Designing a nanobody against a Ligilactobacillus thioredoxin-like fold domain-containing protein

The target, a thioredoxin-like fold domain-containing protein from Ligilactobacillus: MDKKNNLKLLLGISGLTAVAAMGWEHYRNHYNLDNHLSFAEKSIIFWQRKVYDQKIKFFIRLKAHNWNELLQNRDHFFVYIGTRNNSQCLSFAPRLSYAAQQAGTNVYYLDTTKEATNPILRHLLEDLQVKNPPALLCVDHGRIIRYDFDEKITDFINAHQN

The starting nanobody, numbered sequentially along its chain: QVQLVESGGGLVQAGGSLRLSCAASGRTSSIYIMGWFRQAQGKEREFVATISTSSSDTYYTNSVKGRFTISRDDATNTVYLQMNSLKPEDTAIYYCAAYVPLPGYEDFPFFVYLYWGQGTQVTVSS

Backbone model:
Amino acid sequence: MDKKNNLKLLLGISGLTAVAAMGWEHYRNHYNLDNHLSFAEKSIIFWQRKVYDQKIKFFIRLKAHNWNELLQNRDHFFVYIGTRNNSQCLSFAPRLSYAAQQAGTNVYYLDTTKEATNPILRHLLEDLQVKNPPALLCVDHGRIIRYDFDEKITDFINAHQN
Amino acid sequence: QVQLVESGGGLVQAGGSLRLSCAASGRTSSIYIMGWFRQAQGKEREFVATISTSSSDTYYTNSVKGRFTISRDDATNTVYLQMNSLKPEDTAIYYCAAYVPLPGYEDFPFFVYLYWGQGTQVTVSS
């Protein structure tokens, strides 16, 4: 176990709990690993964002100002709320994209990247009670059902698919 | 397992050029990203350039943009670093790196292993 050239991301039992969102600092501190991985962080995040951008192409883009029109036109839909600038979103959205494709389910994507400069988006997020992305909602006849991150994404989709 | 072997290091005068090579062997089909890092004496290892094995997209650290070019030969699983307009500040051990997704994450490679070569010395004299 002394070979630094093949450092592994340790996924012990706690690795079932958002290791994807852990980031390099928690990983290094928990396992007392070589700090060489901290110098790779920018490169790793860059490539994670490339994957995110590719996988969200399977979602249906939704702008905040079209929310009410969507509610009037659809009785039931899933919406992912997130941004490429959040590490938990970088982990979550690719997994959601895969699960949605396997289930044959469309997911709308409300991109929160410009929340700070978009009052309509900010107001909508308050109305939806979404403070910290990522969020996954099922909207069913105006009722909001929230994905619990302790649950498997596939279980949530299958339970609330119309 | 992935093994990485660097070559092409050496001594060069400022303003000169040098081309590094890194040949990958073993489970090379699992490699997601390849690239170069460097470590000057007494300093932390730093990112230099990386390239995607699927899209050929590249990413460079700011201090080498316009001077260094990373490229890849898919047929031989070899990446190259063409270093032009070399400066004394580029003096370092250059390490090849390969990013390999953890098992089960090949479709969404958020978690990766980093494999390293043994390094090749580049020395740029004034």

The structures and binding outcomes here are all predictions, with no affinity experiments behind them.

Variant 1. With valine in place of the binder's Ile33 and isoleucine in place of Leu114, predicted binding strength seemed higher than for the starting design. Val33, in CDR1, packed against the target's Trp47 as isoleucine had, and position 114, in CDR3, still only grazed the target's Ala40 and Ile44. The pose shifted, however, and the binder's Thr50 gained a hydrogen bond to the target's Ser43, which may explain the improvement. Neither mutation could be credited alone. Both were kept, making this design the incumbent, the best so far.

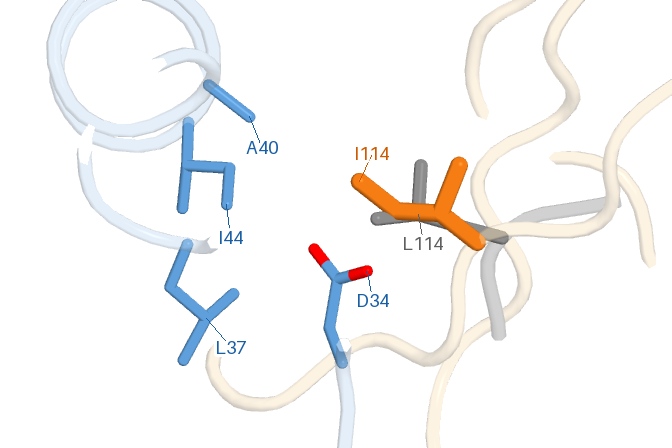
Isoleucine (new, orange) in place of Leu114 (old, gray), with target residues Leu37, Ala40 and Ile44 in blue. In every panel, a dashed line is a polar contact in that particular model; the description keeps to bonds found in a majority of the models.

Variant 2. Relative to the incumbent, tyrosine in place of Phe110 with valine in place of Ile114 was predicted to bind far worse. Phe110, in CDR3, had packed against the target's Gln48, Leu90 and Ser91, its backbone hydrogen-bonding to Gln48. The variant could not be placed reliably, so its contacts were unknown. An added hydroxyl may have been hard to accommodate, though shortening position 114 could also have mattered.

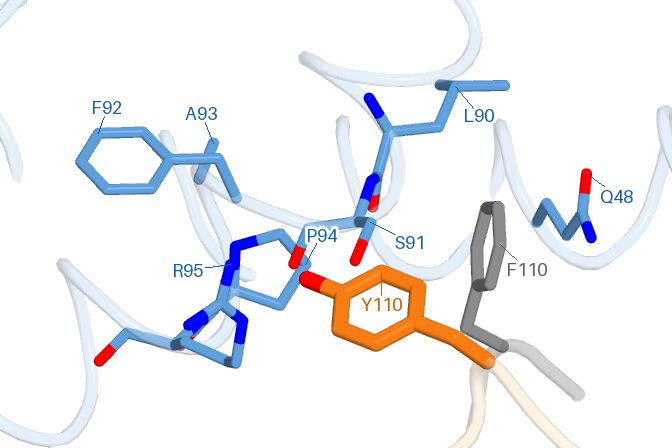
Tyrosine in place of Phe110, overlaid on the incumbent's pose, with target Gln48, Leu90 and Ser91.

Variant 3. Between the incumbent and a variant with phenylalanine in place of Thr58 and glutamate in place of Tyr113, neither was the better predicted binder. Although the pose shifted, position 58 in CDR2 still only brushed the target's Phe46 and Trp47, and position 113 in CDR3 made no lasting contact before or after. Such peripheral positions plausibly had room for very different chemistry. The incumbent stayed.

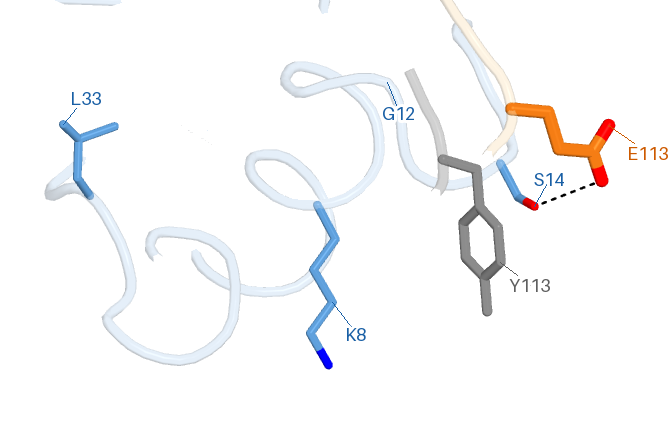
Glutamate in place of Tyr113, with target Lys8, Gly12, Ser14 and Leu33.

Variant 4. With proline in place of Phe111 and glutamate in place of Tyr113, computed binding strength seemed far higher than for the incumbent. Phe111 had rested on the target's Trp24 and Tyr27, whereas Pro111, like Glu113, made no persistent contact. The pose shifted: the binder's Phe110 gave up Leu90, Ser91 and its backbone hydrogen bond to Gln48 but gained packing on the target's Ile44 and Trp47, while Phe108 reached the target's Tyr98. Proline restricts the backbone and may have shaped CDR3 to seat these rings better. Glu113 had brought no gain in variant 3, which pointed toward the proline without isolating it. This variant became the incumbent.

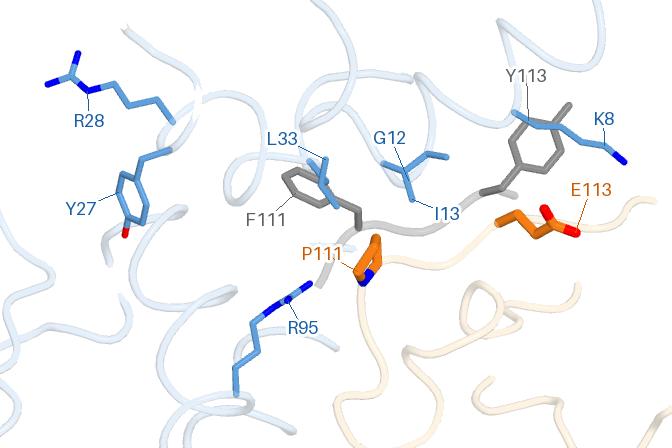
Proline in place of Phe111 and glutamate in place of Tyr113, with target residues including Tyr27, Leu33 and Arg95.

Variant 5. Relative to the new incumbent, phenylalanine in place of both Ile51 and Tyr99 was expected to bind worse. Position 51, in CDR2, remained at the fringe of the target's Trp47. In CDR3, Phe99 packed on the target's Ser43 and Ile44 but lacked the hydroxyl for Tyr99's hydrogen bond to Ser43. That loss was a plausible cause, and new packing between the binder's Tyr59 and the target's Trp47 did not rescue the pair.

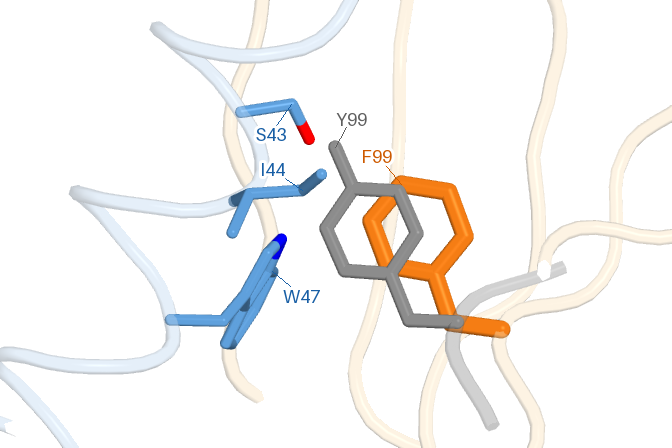
Phenylalanine in place of Tyr99, with target Ser43, Ile44 and Trp47.

Variant 6. Between the incumbent and a variant with isoleucine in place of Thr58 and glycine in place of Asp107, the better predicted binder was the incumbent, by far. No dependable pose emerged. Thr58 had been marginal, but Asp107, in CDR3, had packed on the target's Tyr98 and hydrogen-bonded through its backbone to Lys55. Glycine removes the side chain and loosens the backbone, so it was the likelier culprit.

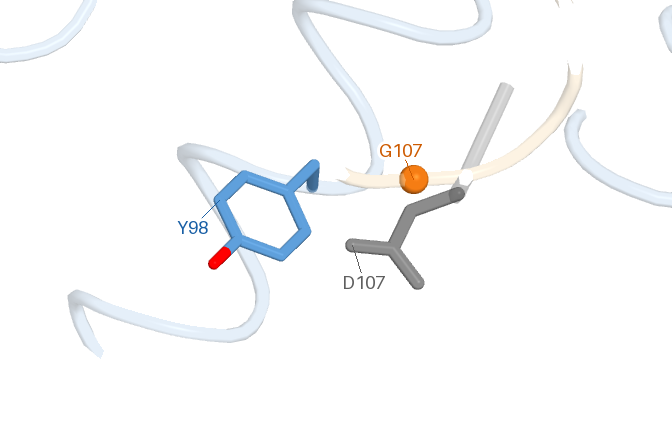
Glycine in place of Asp107, with target Tyr98.

Variant 7. With alanine in place of Ser52 and serine in place of Tyr105, modelled binding strength seemed far lower than for the incumbent, and the binder's placement was uncertain. Ser52, in CDR2, had lain against the target's Trp47, while Tyr105, in CDR3, only skimmed Arg95. These modest contacts did not readily explain so large a drop.

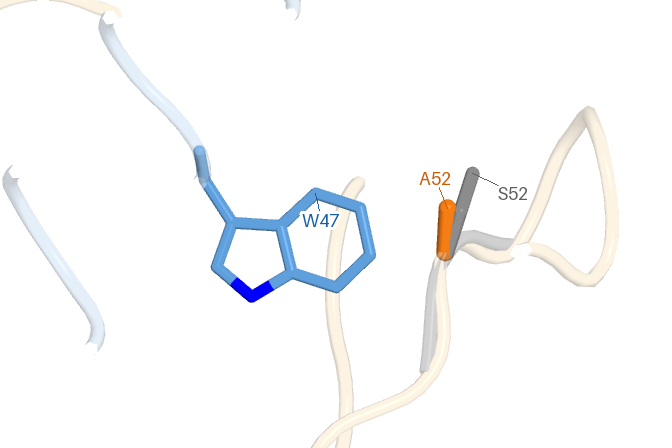
Alanine in place of Ser52, overlaid on the incumbent's pose, with target Trp47.

Variant 8. Relative to the incumbent, serine in place of Thr50 with proline in place of Phe110 was predicted to bind much worse, with no trustworthy pose. Thr50, in CDR2, had hydrogen-bonded to the target's Ser43 and Trp47 and packed on the latter. Phe110 had covered the target's Ile44, Trp47, Gln48 and Val51. Serine keeps the hydroxyl but loses a methyl, and proline cannot match an aromatic ring's reach, so both probably thinned the packing around Trp47.

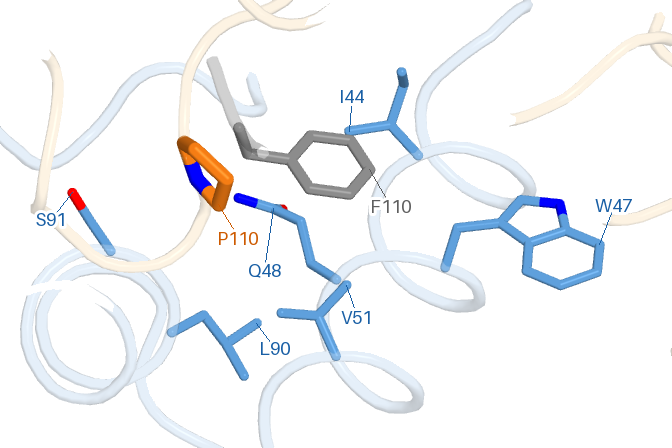
Proline in place of Phe110, overlaid on the incumbent's pose, with target Ile44, Trp47, Gln48 and Val51.

Variant 9. Between the incumbent and a variant with arginine in place of Phe108 and tryptophan in place of Val112, the incumbent was predicted to bind far better. The variant found no convincing pose. Phe108 had packed against the target's Pro94, Arg95 and Tyr98, where arginine would bring a positive charge beside another. Val112 had only grazed the target's Ile44, and tryptophan's bulk might also have disturbed CDR3.

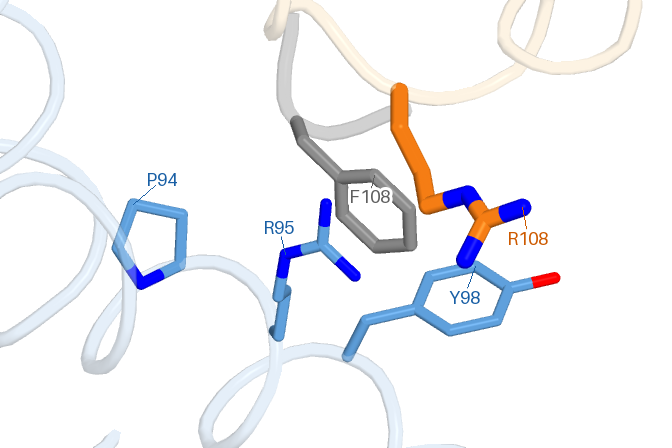
Arginine in place of Phe108, overlaid on the incumbent's pose, with target Pro94, Arg95 and Tyr98.

Variant 10. With arginine in place of Leu102 and asparagine in place of Phe108, expected binding strength seemed far lower than for the incumbent, again without a reliable pose. Leu102, in CDR3, had no consistent target contact to lose. Since neutral asparagine also accompanied a large drop, losing Phe108's ring was a simpler common explanation than charge repulsion, although neither variant changed it alone.

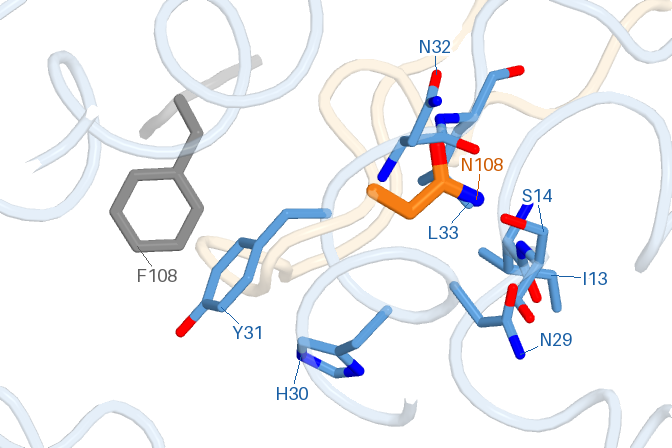
Asparagine in place of Phe108, overlaid on the incumbent's pose, with target Ile13, Ser14 and Asn29 through Leu33.

Variant 11. Relative to the incumbent, glutamate in place of Ser52 with phenylalanine in place of Tyr99 was computed to bind far worse. The binder adopted a different pose. Glu52 formed a salt bridge with the target's Lys55 instead of packing on Trp47, and Phe99 moved onto Trp47, losing the Ser43 hydrogen bond and Ile44 packing. The new charge pair apparently could not repay the disrupted arrangement.

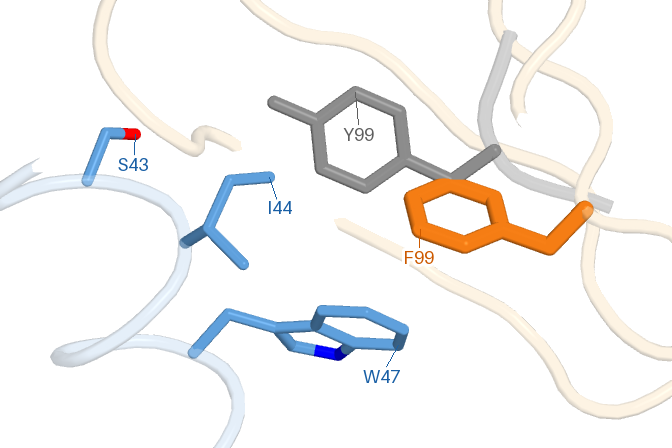
Phenylalanine in place of Tyr99, with target Ser43, Ile44 and Trp47.

Variant 12. Between the incumbent and a variant with glutamate in place of Asp57 and lysine in place of Tyr99, prediction strongly favored the incumbent. The variant's pose was unresolved. Asp57, in CDR2, had packed on the target's Trp47 and Lys50 and formed a salt bridge with that lysine. Glutamate preserves the charge but lengthens its reach, while Lys99 would put a charge where a ring had met the target's hydrophobic Ile44. Either could have hurt.

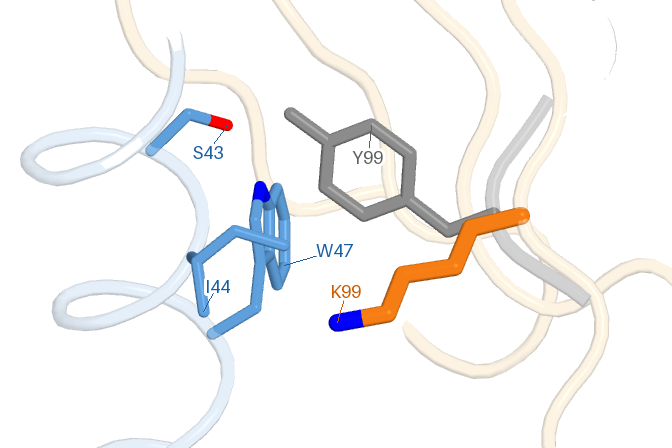
Lysine in place of Tyr99, overlaid on the incumbent's pose, with target Ser43, Ile44 and Trp47.

Variant 13. With glutamine in place of Tyr32 and asparagine in place of Tyr59, predicted binding strength seemed far below the incumbent's, and no credible pose was found. Tyr32, in CDR1, had packed on the target's Val51, and Tyr59, in CDR2, on Ser43 and Phe46. Smaller, polar amides were probably poor substitutes for rings on this largely hydrophobic surface.

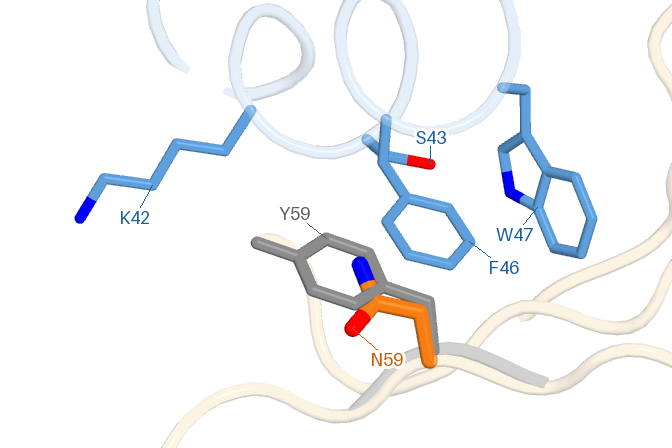
Asparagine in place of Tyr59, overlaid on the incumbent's pose, with target Ser43, Phe46 and Trp47.

Variant 14. Relative to the incumbent, serine in place of Leu102 with asparagine in place of Asp107 was expected to bind far worse. Position 102 still made no stable contact, while Asn107 lost the backbone hydrogen bond to the target's Lys55 and only brushed Tyr98. The pose shifted, and although the binder's Ile114 gained packing on the target's Ile44, Phe110 lost it. Tyr32 also left the target's Val51, and Thr50 lost its bond to Ser43. Either mutation might have altered the shape of CDR3, with effects across the interface.

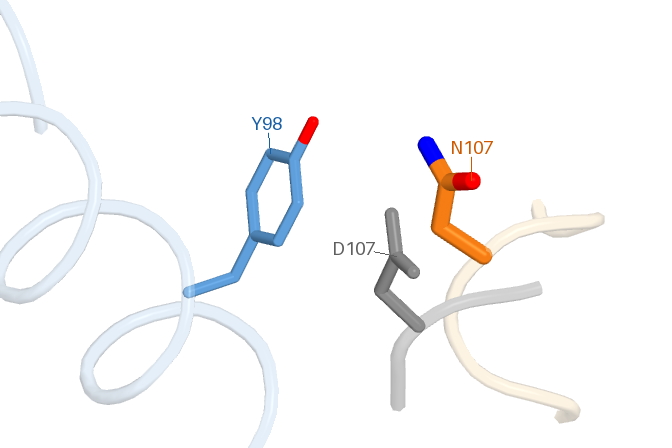
Asparagine in place of Asp107, with target Tyr98.

Variant 15. Between the incumbent and a variant with proline in place of Val33 and valine in place of Thr58, the incumbent was by far the better modelled binder. The variant could not be positioned with confidence. Val33 had packed on the target's Trp47, and proline, lacking a backbone amide hydrogen, may have distorted that support. Thr58 was peripheral, though its mutation could not be cleared of blame.

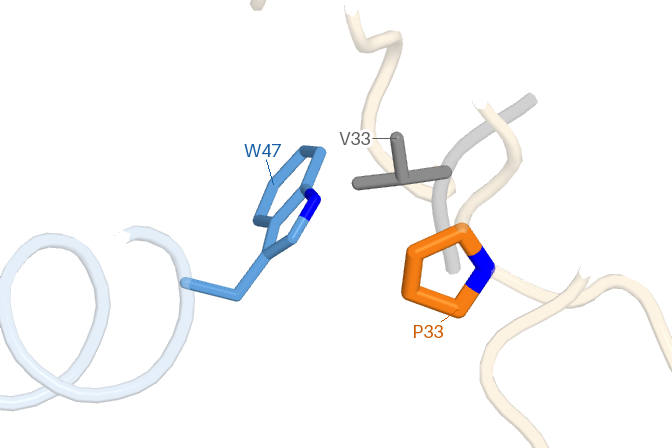
Proline in place of Val33, with target Trp47.

Variant 16. With aspartate in place of Tyr32 and asparagine in place of Asp107, computed binding strength seemed far lower than for the incumbent, and the pose was unreliable. Aspartate offered a short, charged side chain where tyrosine had covered the target's nonpolar Val51. Asn107 may again have weakened the contacts with the target's Lys55 and Tyr98.

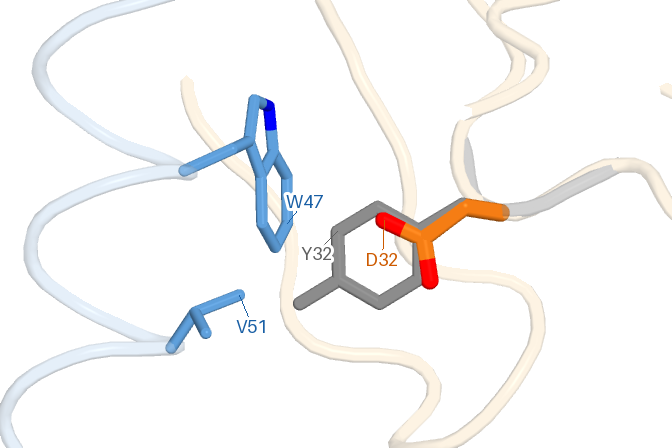
Aspartate in place of Tyr32, overlaid on the incumbent's pose, with target Trp47 and Val51.

Variant 17. Relative to the incumbent, glycine in place of Asp107 with valine in place of Pro111 was predicted to bind much worse, with no settled pose. Pro111 had no regular target contact, but both mutations would free the CDR3 backbone. That could have unseated the intervening Phe108, Pro109 and Phe110, besides costing Asp107's packing on the target's Tyr98.

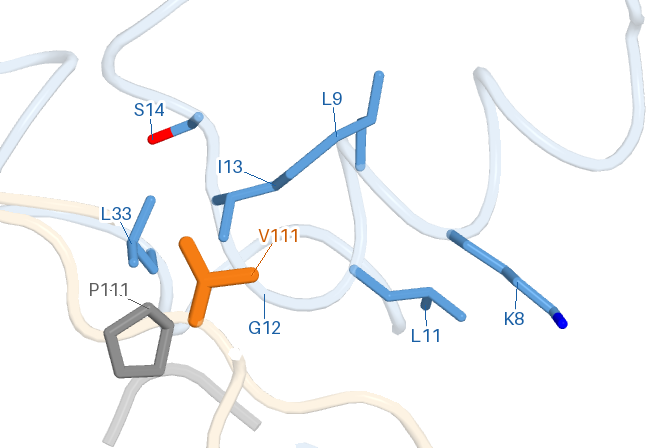
Valine in place of Pro111, overlaid on the incumbent's pose, with target residues including Leu9, Ile13 and Leu33.

Variant 18. Between the incumbent and a variant with tyrosine in place of Asp57 and valine in place of Ile114, the incumbent was the far stronger predicted binder. No reliable pose emerged. Tyrosine could not preserve the salt bridge to the target's Lys50 and might have crowded Trp47. Ile114 had only skimmed the target's Leu37, Ala40 and Ile44, yet valine there had also accompanied the large drop in variant 2.

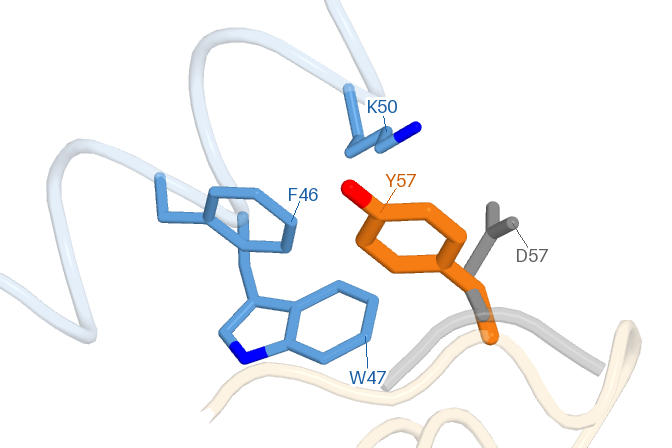
Tyrosine in place of Asp57, overlaid on the incumbent's pose, with target Phe46, Trp47 and Lys50.

The best design overall was variant 4, carrying Val33, Pro111, Glu113 and Ile114. It had a confidently modelled interface and was predicted to bind far better than the starting design.

Its sequence: QVQLVESGGGLVQAGGSLRLSCAASGRTSSIYVMGWFRQAQGKEREFVATISTSSSDTYYTNSVKGRFTISRDDATNTVYLQMNSLKPEDTAIYYCAAYVPLPGYEDFPFPVEIYWGQGTQVTVSS

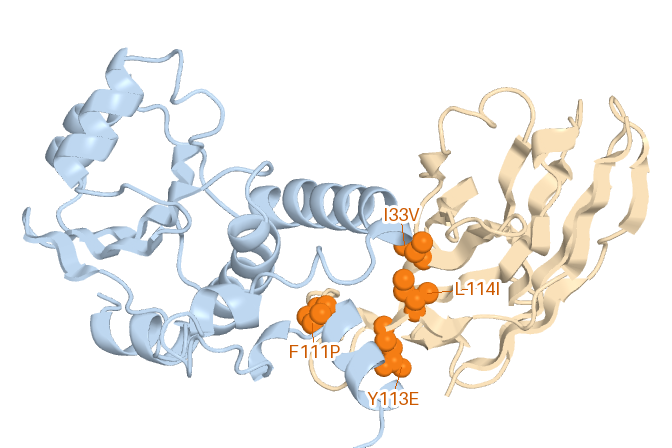
The final complex, with the target pale blue, the binder pale orange and side chains differing from the start as orange spheres.

The predictions favored a binder that enclosed the target's helical face around Trp47, using compact side chains at binder positions 33, 50 and 52 and an aromatic Phe110. The binder's Tyr32 and Pro109 covered the target's Val51, Tyr59 met Phe46, and Phe108 lay on Pro94, Arg95 and Tyr98. Polar contacts came from the binder's Thr50 and Tyr99 at the target's Ser43, Asp57 at Lys50, and Asp107's backbone at Lys55. The binder's framework residues Phe37, Glu44, Arg45 and Trp116 gathered around the target's Phe39, but were never varied.

The predictions also favored proline at binder position 111, perhaps for loop shape rather than contact. They argued against replacing the contacting rings with small or polar residues, removing Tyr99's hydroxyl, changing either aspartate at 57 or 107, or loosening CDR3. Because every mutation came with a partner, these preferences remained inferences from pairs.